# Reshaping a nanobody's interface with a Listeria phage protein

The target, a phage protein from Listeria: MKFSVVEMLEIAIDARRLLADEIFRCEGALMSASHPAKIRRLKRKFEQSTKRHSEVQVSIEKLSKIEVELWGDEK

The starting binder, a nanobody (VHH): QVQLQESGGGLVQPGGSLRLSCAASGSTFRVLAMGWYRQTPGNQRELVATIFKKGSILYADSLKGRFTISRENAENTVYLQMNSLKPEDTAIYYCKYAIRTGGGGSTRYWGQGTQVTVSS

In silico complex, binder last:
Amino acid sequence: MKFSVVEMLEIAIDARRLLADEIFRCEGALMSASHPAKIRRLKRKFEQSTKRHSEVQVSIEKLSKIEVELWGDEK
Amino acid sequence: QVQLQESGGGLVQPGGSLRLSCAASGSTFRVLAMGWYRQTPGNQRELVATIFKKGSILYADSLKGRFTISRENAENTVYLQMNSLKPEDTAIYYCKYAIRTGGGGSTRYWGQGTQVTVSS
Repeated sequence: MKFSVVEMLEIAIDARRLLADEIFRCEGALMSASHPAKIRRLKRKFEQSTKRHSEVQVSIEKLSKIEVELWGDEK
Repeated sequence: QVQLQESGGGLVQPGGSLRLSCAASGSTFRVLAMGWYRQTPGNQRELVATIFKKGSILYADSLKGRFTISRENAENTVYLQMNSLKPEDTAIYYCKYAIRTGGGGSTRYWGQGTQVTVSS
């Protein structure tokens, strides 16, 4: 076993923060962008990052539930 | 071997505040995370908050920003500041430390629990 649930949780939380930062930057850049090609690229990146953020959030919820269950087994 | 000592629980009126403390003694080398869980009668334990080795923090969504976890880096002490307390926050609050073992896994240490009761 290479990573504990606790370590996987911290990795996932860091990933969520980085994705949230990227989403924020895309929103800001879209407010000032006027070139159609740039707008399309930013929208695609925003959509991809938002989808990945949601997937990571689900993983955090799953890992947190596993950690609570392990607490009961160790008690 | 790690031993945890919790304090700060008690009876408080709705809208009040409490600060829970958990001090770890013994071998605390390789701490991966410190945190708080709570349990109400007849229900499963739920995460309240965790602060990780590198400083990342995870809160349960249901807290709505009312609780804040913090730590003293050198003292292996973790705190839970609880504000705007509601009757549904009534529970036994447990602290937890997770320590990395030499074999690449982890061991979890749990406190005895401290009762928090929110009632008029």

The site is mostly helical. One stretch of the target offers the hydrophobic Val6, Leu9 and Ile13 among the acidic Glu7, Glu10 and Asp14. Another presents Ile60, Glu67, Val68, Leu70 and Trp71. The nanobody meets them with its binding loops (CDR1, CDR2 and CDR3) and part of its framework. Numbering is sequential along each chain and follows no antibody scheme.

All structures and outcomes here come from computation, and no binding has been measured. Each trial mutates the working design, meaning the best so far, and is compared with it.

## CDR3 and CDR1 near the target's N-terminus

Trial 1 makes Gly104Leu in CDR3, where the glycine only grazes the target's Lys2. The mutation is predicted to be damaging and is dropped. The variant has no reliable placement on the target, so contacts cannot explain the loss, though the loop may need glycine's flexibility.

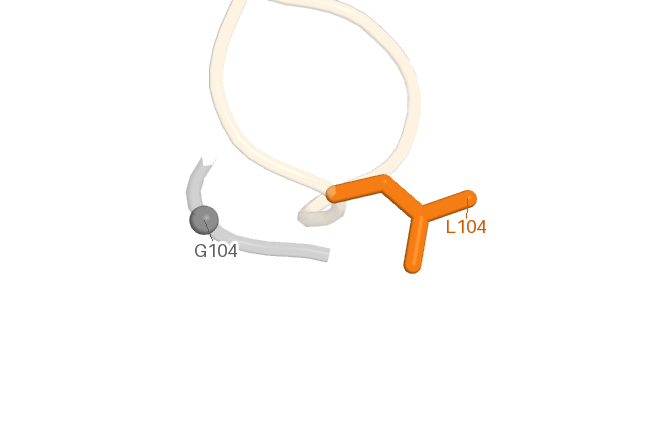
Gly104Leu is overlaid on the working design's pose, with old side chains in gray, new ones in orange and target residues, in views that include them, in blue. In every panel, a dashed line is a polar contact in that particular model; only those that persist from model to model count as bonds in the text.

Trial 2 makes Leu32Tyr in CDR1, replacing a leucine that rests against the target's Glu7. Computed binding goes down, and leucine stays. The new pose is uncertain, but an aromatic ring may be too bulky here.

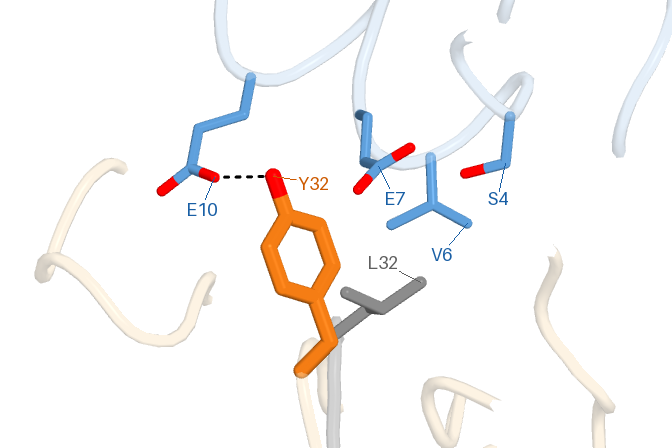
Leu32Tyr is shown with the target's Ser4, Val6, Glu7 and Glu10.

## CDR2 and its neighboring loops

Trial 3 combines Phe52Lys and Gly55Tyr in CDR2 with Ser106His in CDR3. Phe52 lies across the target's Val6, Leu9, Glu10 and Ile13, while Gly55 brushes Glu10 and Ser106 brushes Ser4. The result is a large predicted loss, with no dependable pose. Putting a charge on a largely hydrophobic patch is a plausible cause, although the mutations cannot be separated.

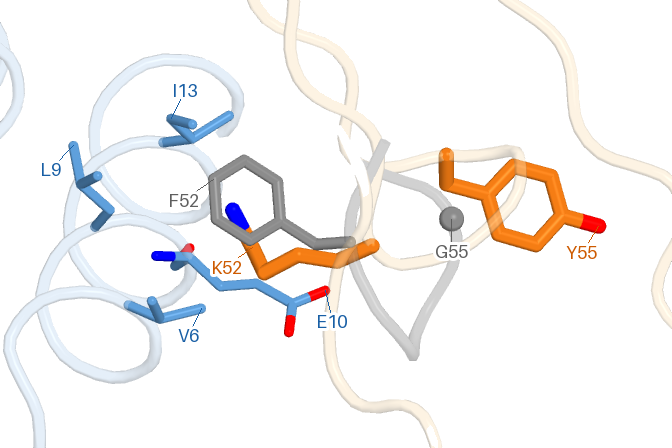
Phe52Lys and Gly55Tyr are overlaid on the working design's pose beside the target's Val6, Leu9, Glu10 and Ile13.

Trial 4 brings together Ala33Gly in CDR1, Ser56Thr in CDR2 and Gly104Trp. Ser56 sits against the target's Glu10 and hydrogen-bonds to Asp14, whereas Ala33 and Gly104 just reach Val6 and Lys2, respectively. The variant is predicted to bind worse, and its contacts are unresolved. Bulk at position 104 may again contribute.

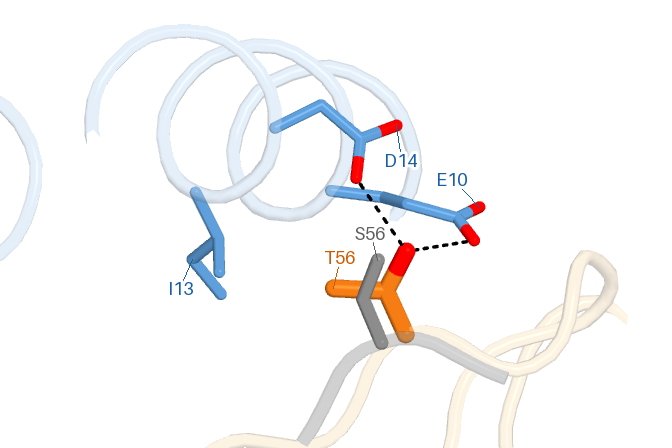
Ser56Thr appears with the target's Glu10, Ile13 and Asp14.

Trial 5 makes Leu32Gln, Ser56Met and Arg108Lys. Leu32 meets the target's Glu7, and Ser56 its Glu10 and Asp14. Arg108, in CDR3, lies along the target's Leu70 and forms salt bridges with Glu67 and Glu74. The set is expected to hurt badly. No clear pose emerges, though methionine would presumably give up the hydrogen bond made by serine's hydroxyl.

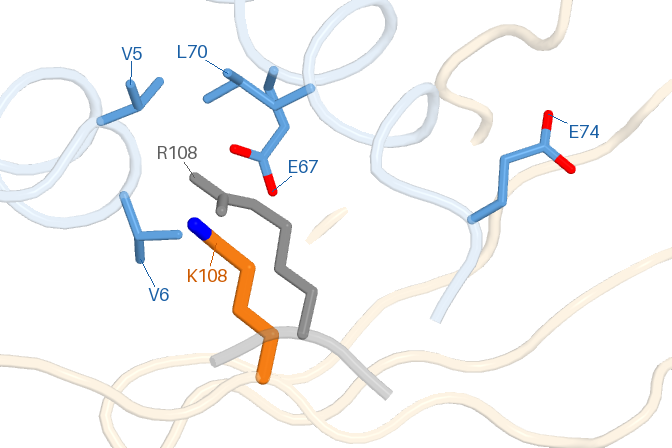
Arg108Lys is shown among the target's Val5, Val6, Glu67, Leu70 and Glu74.

Trial 6 makes Lys54Asn in CDR2. The lysine leans on the target's Glu10 and hydrogen-bonds to it through the binder's backbone. The mutation is predicted to be tolerated but brings no gain, so it is not kept. Asn54 preserves these contacts, although the binder's Ser56 no longer rests on Glu10. A backbone bond needs no particular side chain, which probably explains the tolerance.

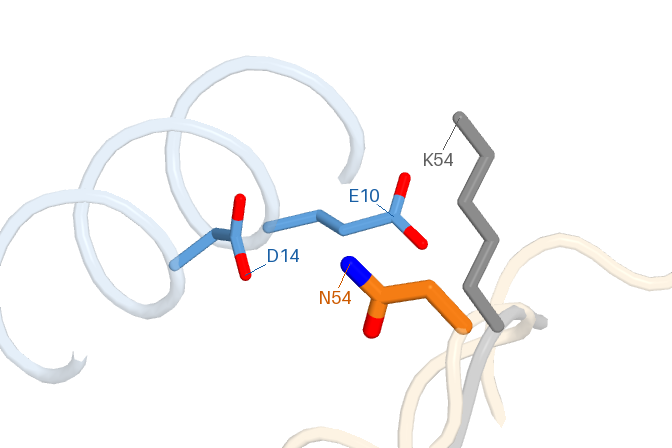
Lys54Asn appears beside the target's Glu10 and Asp14.

Trial 7 joins Phe52Lys with Ile57Leu in CDR2 and Ala98Ile in CDR3. Phe52 covers the target's hydrophobic patch, Ile57 skims its Ile13, and Ala98 sits against its Val6. Computed binding falls steeply, leaving no trustworthy pose. The Phe52Lys shared with trial 3 is a suspect, but the other mutations may also matter.

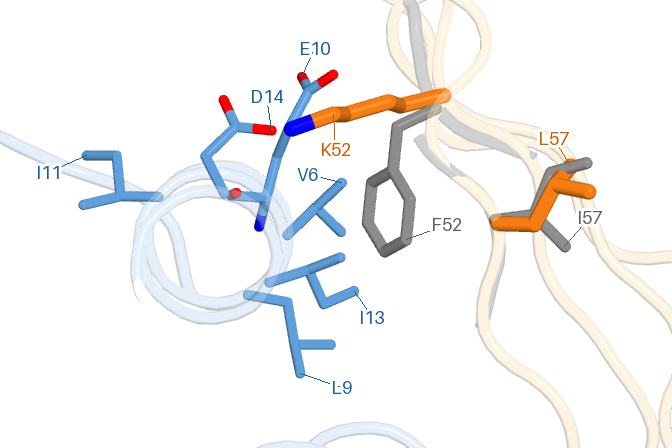
Phe52Lys and Ile57Leu are overlaid on the working design's pose near the target's Val6, Leu9, Glu10 and Ile13.

Trial 8 makes Leu58Ala, shortening a CDR2 side chain that nestles against the target's Ile13 and Ile60. This is a predicted loss, and the variant cannot be placed with confidence. Alanine is probably too short to span these isoleucines, which belong to different stretches of the site.

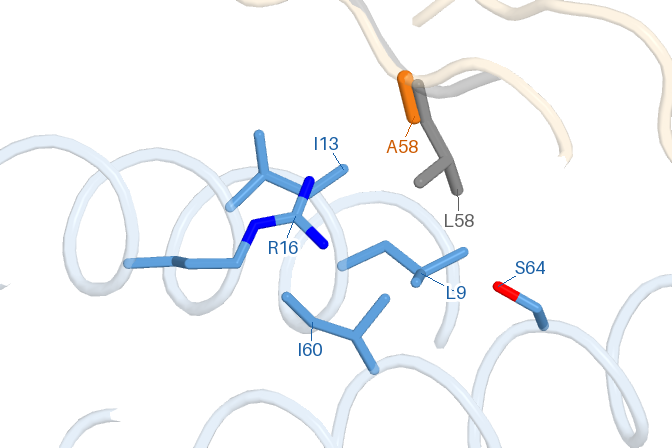
Leu58Ala is shown with the target's Leu9, Ile13, Arg16, Ile60 and Ser64.

## The acidic surfaces around target Glu67 and Glu10

Trial 9 makes Lys96Gly at the base of CDR3, where the lysine forms a salt bridge with the target's Glu67. Computed binding is about unchanged, and lysine stays. Gly96 only grazes the target's Trp71. The binder's Tyr37, Arg108 and Trp110 gain interactions with that tryptophan as Arg45 and Tyr94 lose theirs, and Ala98 loosens from the target's Val6. This rearrangement may offset the missing bridge.

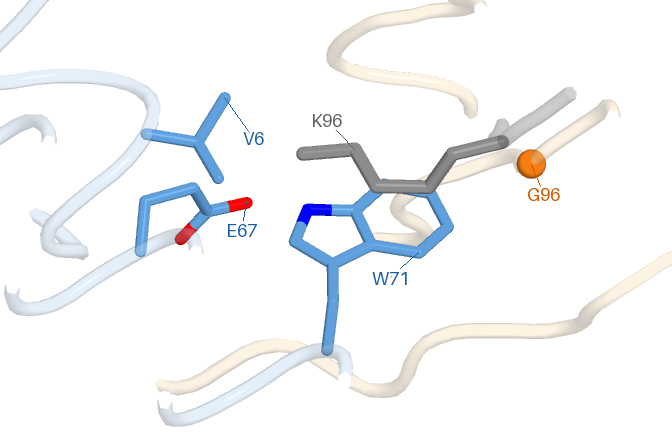
Lys96Gly appears with the target's Val6, Glu67 and Trp71.

Trial 10 combines Phe52His, Ser56Gln and Arg108Asn. On the target, Phe52 covers the hydrophobic patch, Ser56 bonds to Asp14, and Arg108 pairs with Glu67 and Glu74. The variant is predicted to bind far worse and has no settled pose. A more polar ring and the loss of a positive charge could each be costly.

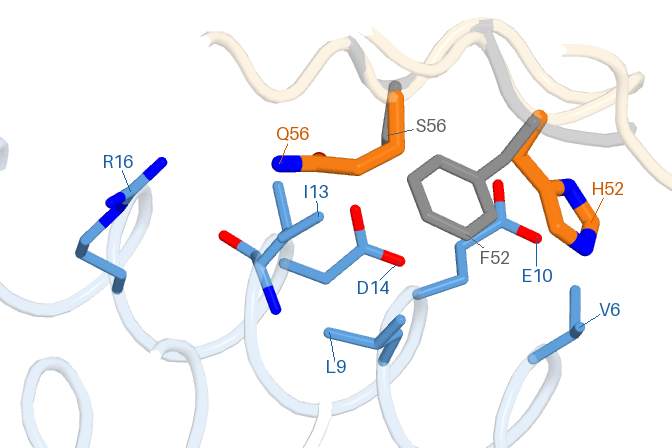
Phe52His and Ser56Gln are overlaid on the working design's pose near the target's Val6, Leu9, Glu10, Ile13 and Asp14.

Trial 11 makes Ile57Thr, at a residue in only faint contact with the target's Ile13. The predicted effect is neutral, so the starting sequence remains the working design. Thr57 keeps the faint contact, while the binder's Ser56 eases off the target's Glu10. Side chain 57 seems to contribute little.

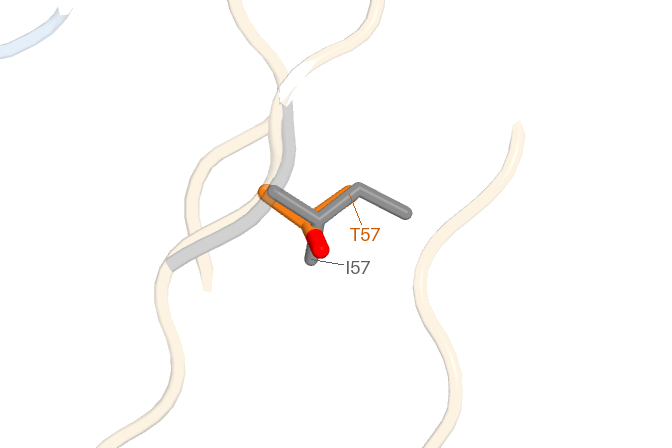
Ile57Thr is shown with no target residue near enough to draw.

Trial 12 alters CDR3 with Lys96Thr, Ala98Val and Arg108Leu. Lys96 and Arg108 pair with the target's Glu67, Arg108 also reaches Leu70 and Glu74, and Ala98 meets Val6. The combination is expected to hurt. Its contacts are uncertain, but removing both positive partners of Glu67 is a reasonable explanation.

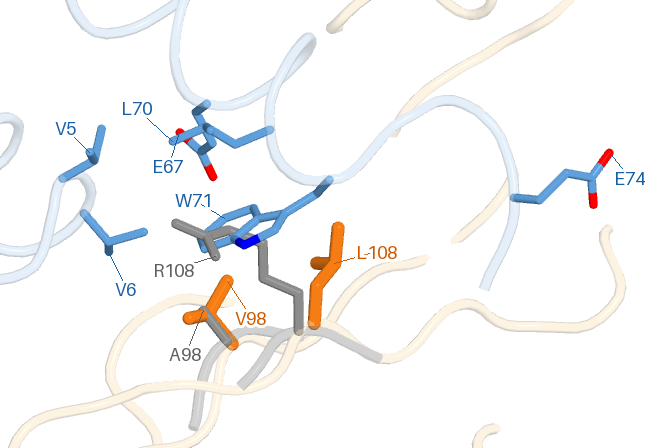
Arg108Leu and Ala98Val appear with the target's Val6, Glu67, Leu70 and Glu74.

Trial 13 makes Lys54Arg, Ile57Thr and Ser106Asp. Lys54 contacts the target's Glu10, while Ile57 and Ser106 lightly touch its Ile13 and Ser4. The set is predicted to be advantageous and becomes the working design.

Arg54 keeps the backbone bond and adds salt bridges to the target's Glu10 and Asp14. Thr57 still skims Ile13, and Asp106 brushes Ser4 and Val6. Elsewhere, the binder's Tyr37 settles against the target's Trp71, its Ser56 loses packing with Glu10, and its Asp61 is no longer near the target's like-charged Glu61. Arginine's broad, positive tip suits neighboring acids and may drive the gain, but no variant isolates it.

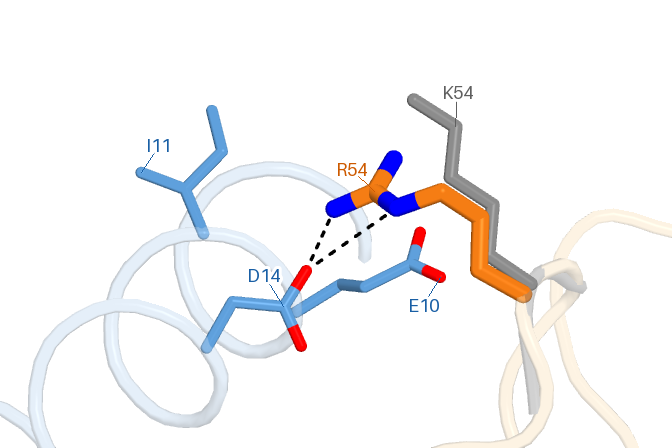
Lys54Arg is shown with the target's Glu10, Ile11 and Asp14.

## CDR3 between target Val6 and Glu67

Trial 14 makes Ala98Val alone. In the new working design, the alanine scarcely reaches the target's Val6. Computed binding goes up sharply, and the mutation is carried forward. Val98 fits against Val6, the binder's Leu32 and Ala33 close in on it too, and the backbone of Ser56 gains a hydrogen bond to the target's Glu10. Valine's extra methyl groups probably fill a gap and help seat the other loops. In trial 12, the accompanying mutations or the different background may have masked this benefit.

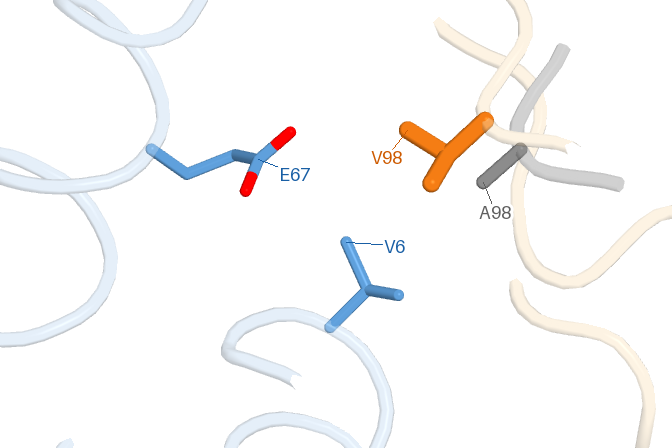
Ala98Val appears with the target's Val6 and Glu67.

Trial 15 makes Thr107Val, at a CDR3 residue with no lasting target contact. The mutation is predicted to make little difference and is not adopted. Val107 grazes the target's Glu74 and Lys75, and the binder's Asp106 loses a hydrogen bond it has to Ser4 in the working design. Position 107 is probably too peripheral for added hydrophobicity to help.

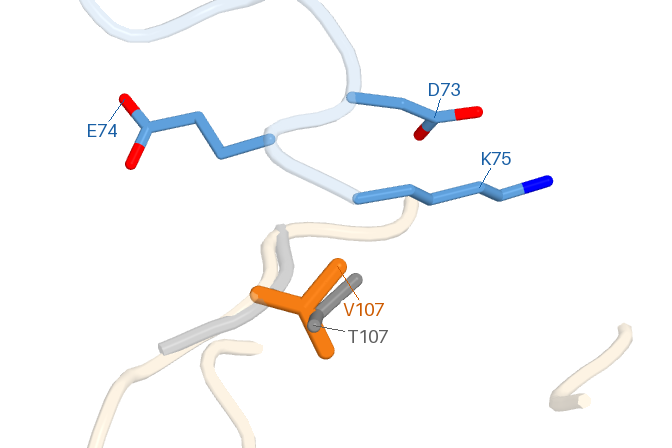
Thr107Val is shown near the target's Asp73, Glu74 and Lys75.

Trial 16 makes Arg108Lys alone. The arginine now forms a salt bridge with the target's Glu67 and lies against Leu70. The swap is predicted to be severely damaging, so arginine stays. Lys108 makes only glancing contact with Glu67 and Glu74. The binder's Leu32 and Ala33 also release the target's Val6, and Ser56 loses its backbone bond to Glu10. Charge alone appears insufficient: arginine's reach and flat guanidinium group may steady the whole pose.

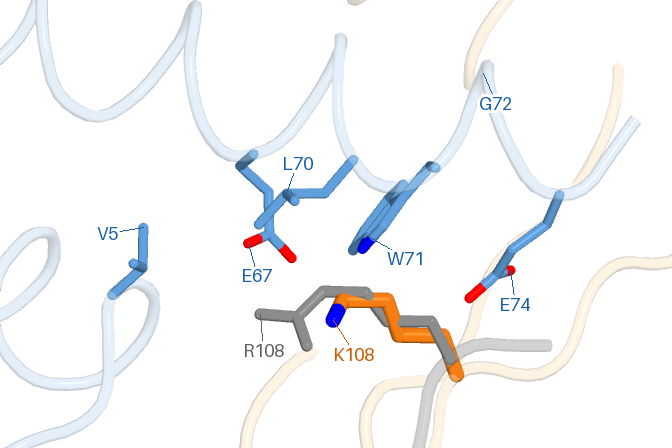
Arg108Lys appears among the target's Glu67, Leu70, Trp71 and Glu74.

## The CDR1 and CDR2 side of the interface

Trial 17 makes Thr28Ile in CDR1, where the threonine has no persistent contact with the target. Computed binding holds about level, and the working design is unchanged. Isoleucine finds no steady partner either, probably because it lies too far from the site.

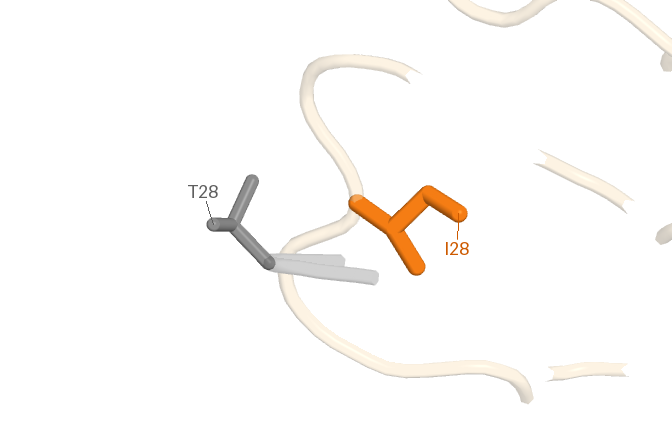
Thr28Ile is shown with no target residue in drawing range.

Trial 18 combines Leu32Glu, Ser56Asp and Leu58Phe. On the target, Leu32 now rests against Val6, Ser56 hydrogen-bonds to Glu10 and Asp14, and Leu58 spans Ile13 and Ile60. The outcome is a large predicted loss without a reliable pose, and the set is dropped. The new acids may be repelled by the acidic helix, and phenylalanine may crowd the isoleucines.

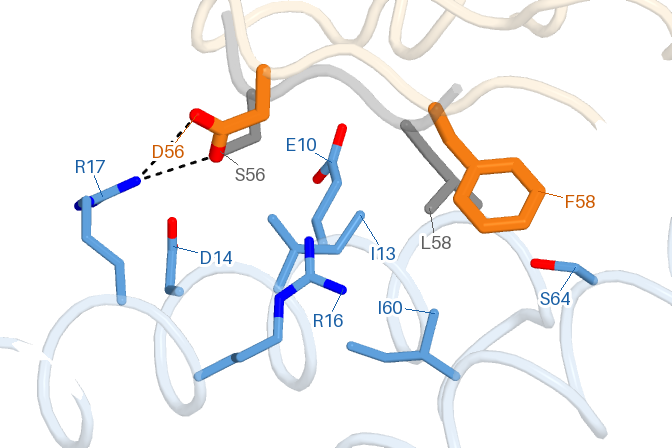
Leu58Phe and Ser56Asp appear with the target's Glu10, Ile13, Asp14 and Ile60.

## The interface as a whole

The best design carries Lys54Arg, Ile57Thr, Ala98Val and Ser106Asp. It is predicted to bind far better than the start, with moderate confidence in the modelled interface.

Its sequence: QVQLQESGGGLVQPGGSLRLSCAASGSTFRVLAMGWYRQTPGNQRELVATIFKRGSTLYADSLKGRFTISRENAENTVYLQMNSLKPEDTAIYYCKYVIRTGGGGDTRYWGQGTQVTVSS

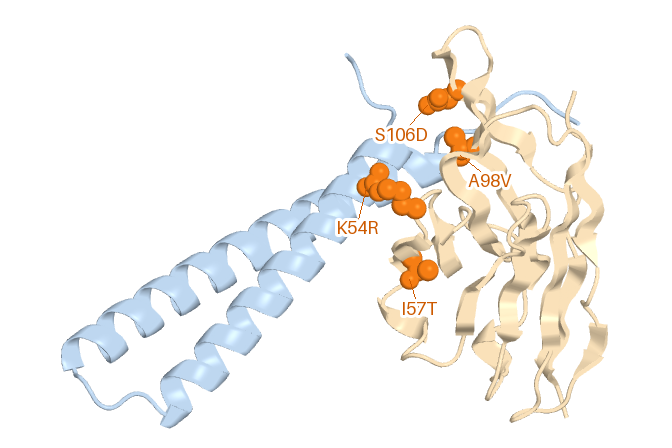
The final complex shows the target in pale blue, the binder in pale orange and the mutated side chains as orange spheres.

The predictions favor close hydrophobic cover of the target's Val6, Leu9, Ile13 and Ile60. On the binder, that means a compact branched valine at 98, leucines at 32 and 58, and probably phenylalanine at 52, although that ring is only ever replaced in combination. The framework's Tyr37 and Trp110 extend the cover to the target's Val68 and Trp71.

Around this core, the predictions favor positive charges and hydrogen-bond donors facing the target's acids. The clearest case is arginine at binder position 108, opposite Glu67. Arginine at 54 and a small hydroxyl side chain at 56 appear to suit Glu10 and Asp14, on evidence from combined mutations.

Binder positions 28, 57, 96 and 107 tolerate the single substitutions tried. The predictions argue against lysine at 108, alanine at 58, tyrosine at 32 and bulk at 104. Less directly, they also discourage placing charge on the target's hydrophobic patch or new acids against its acidic helix.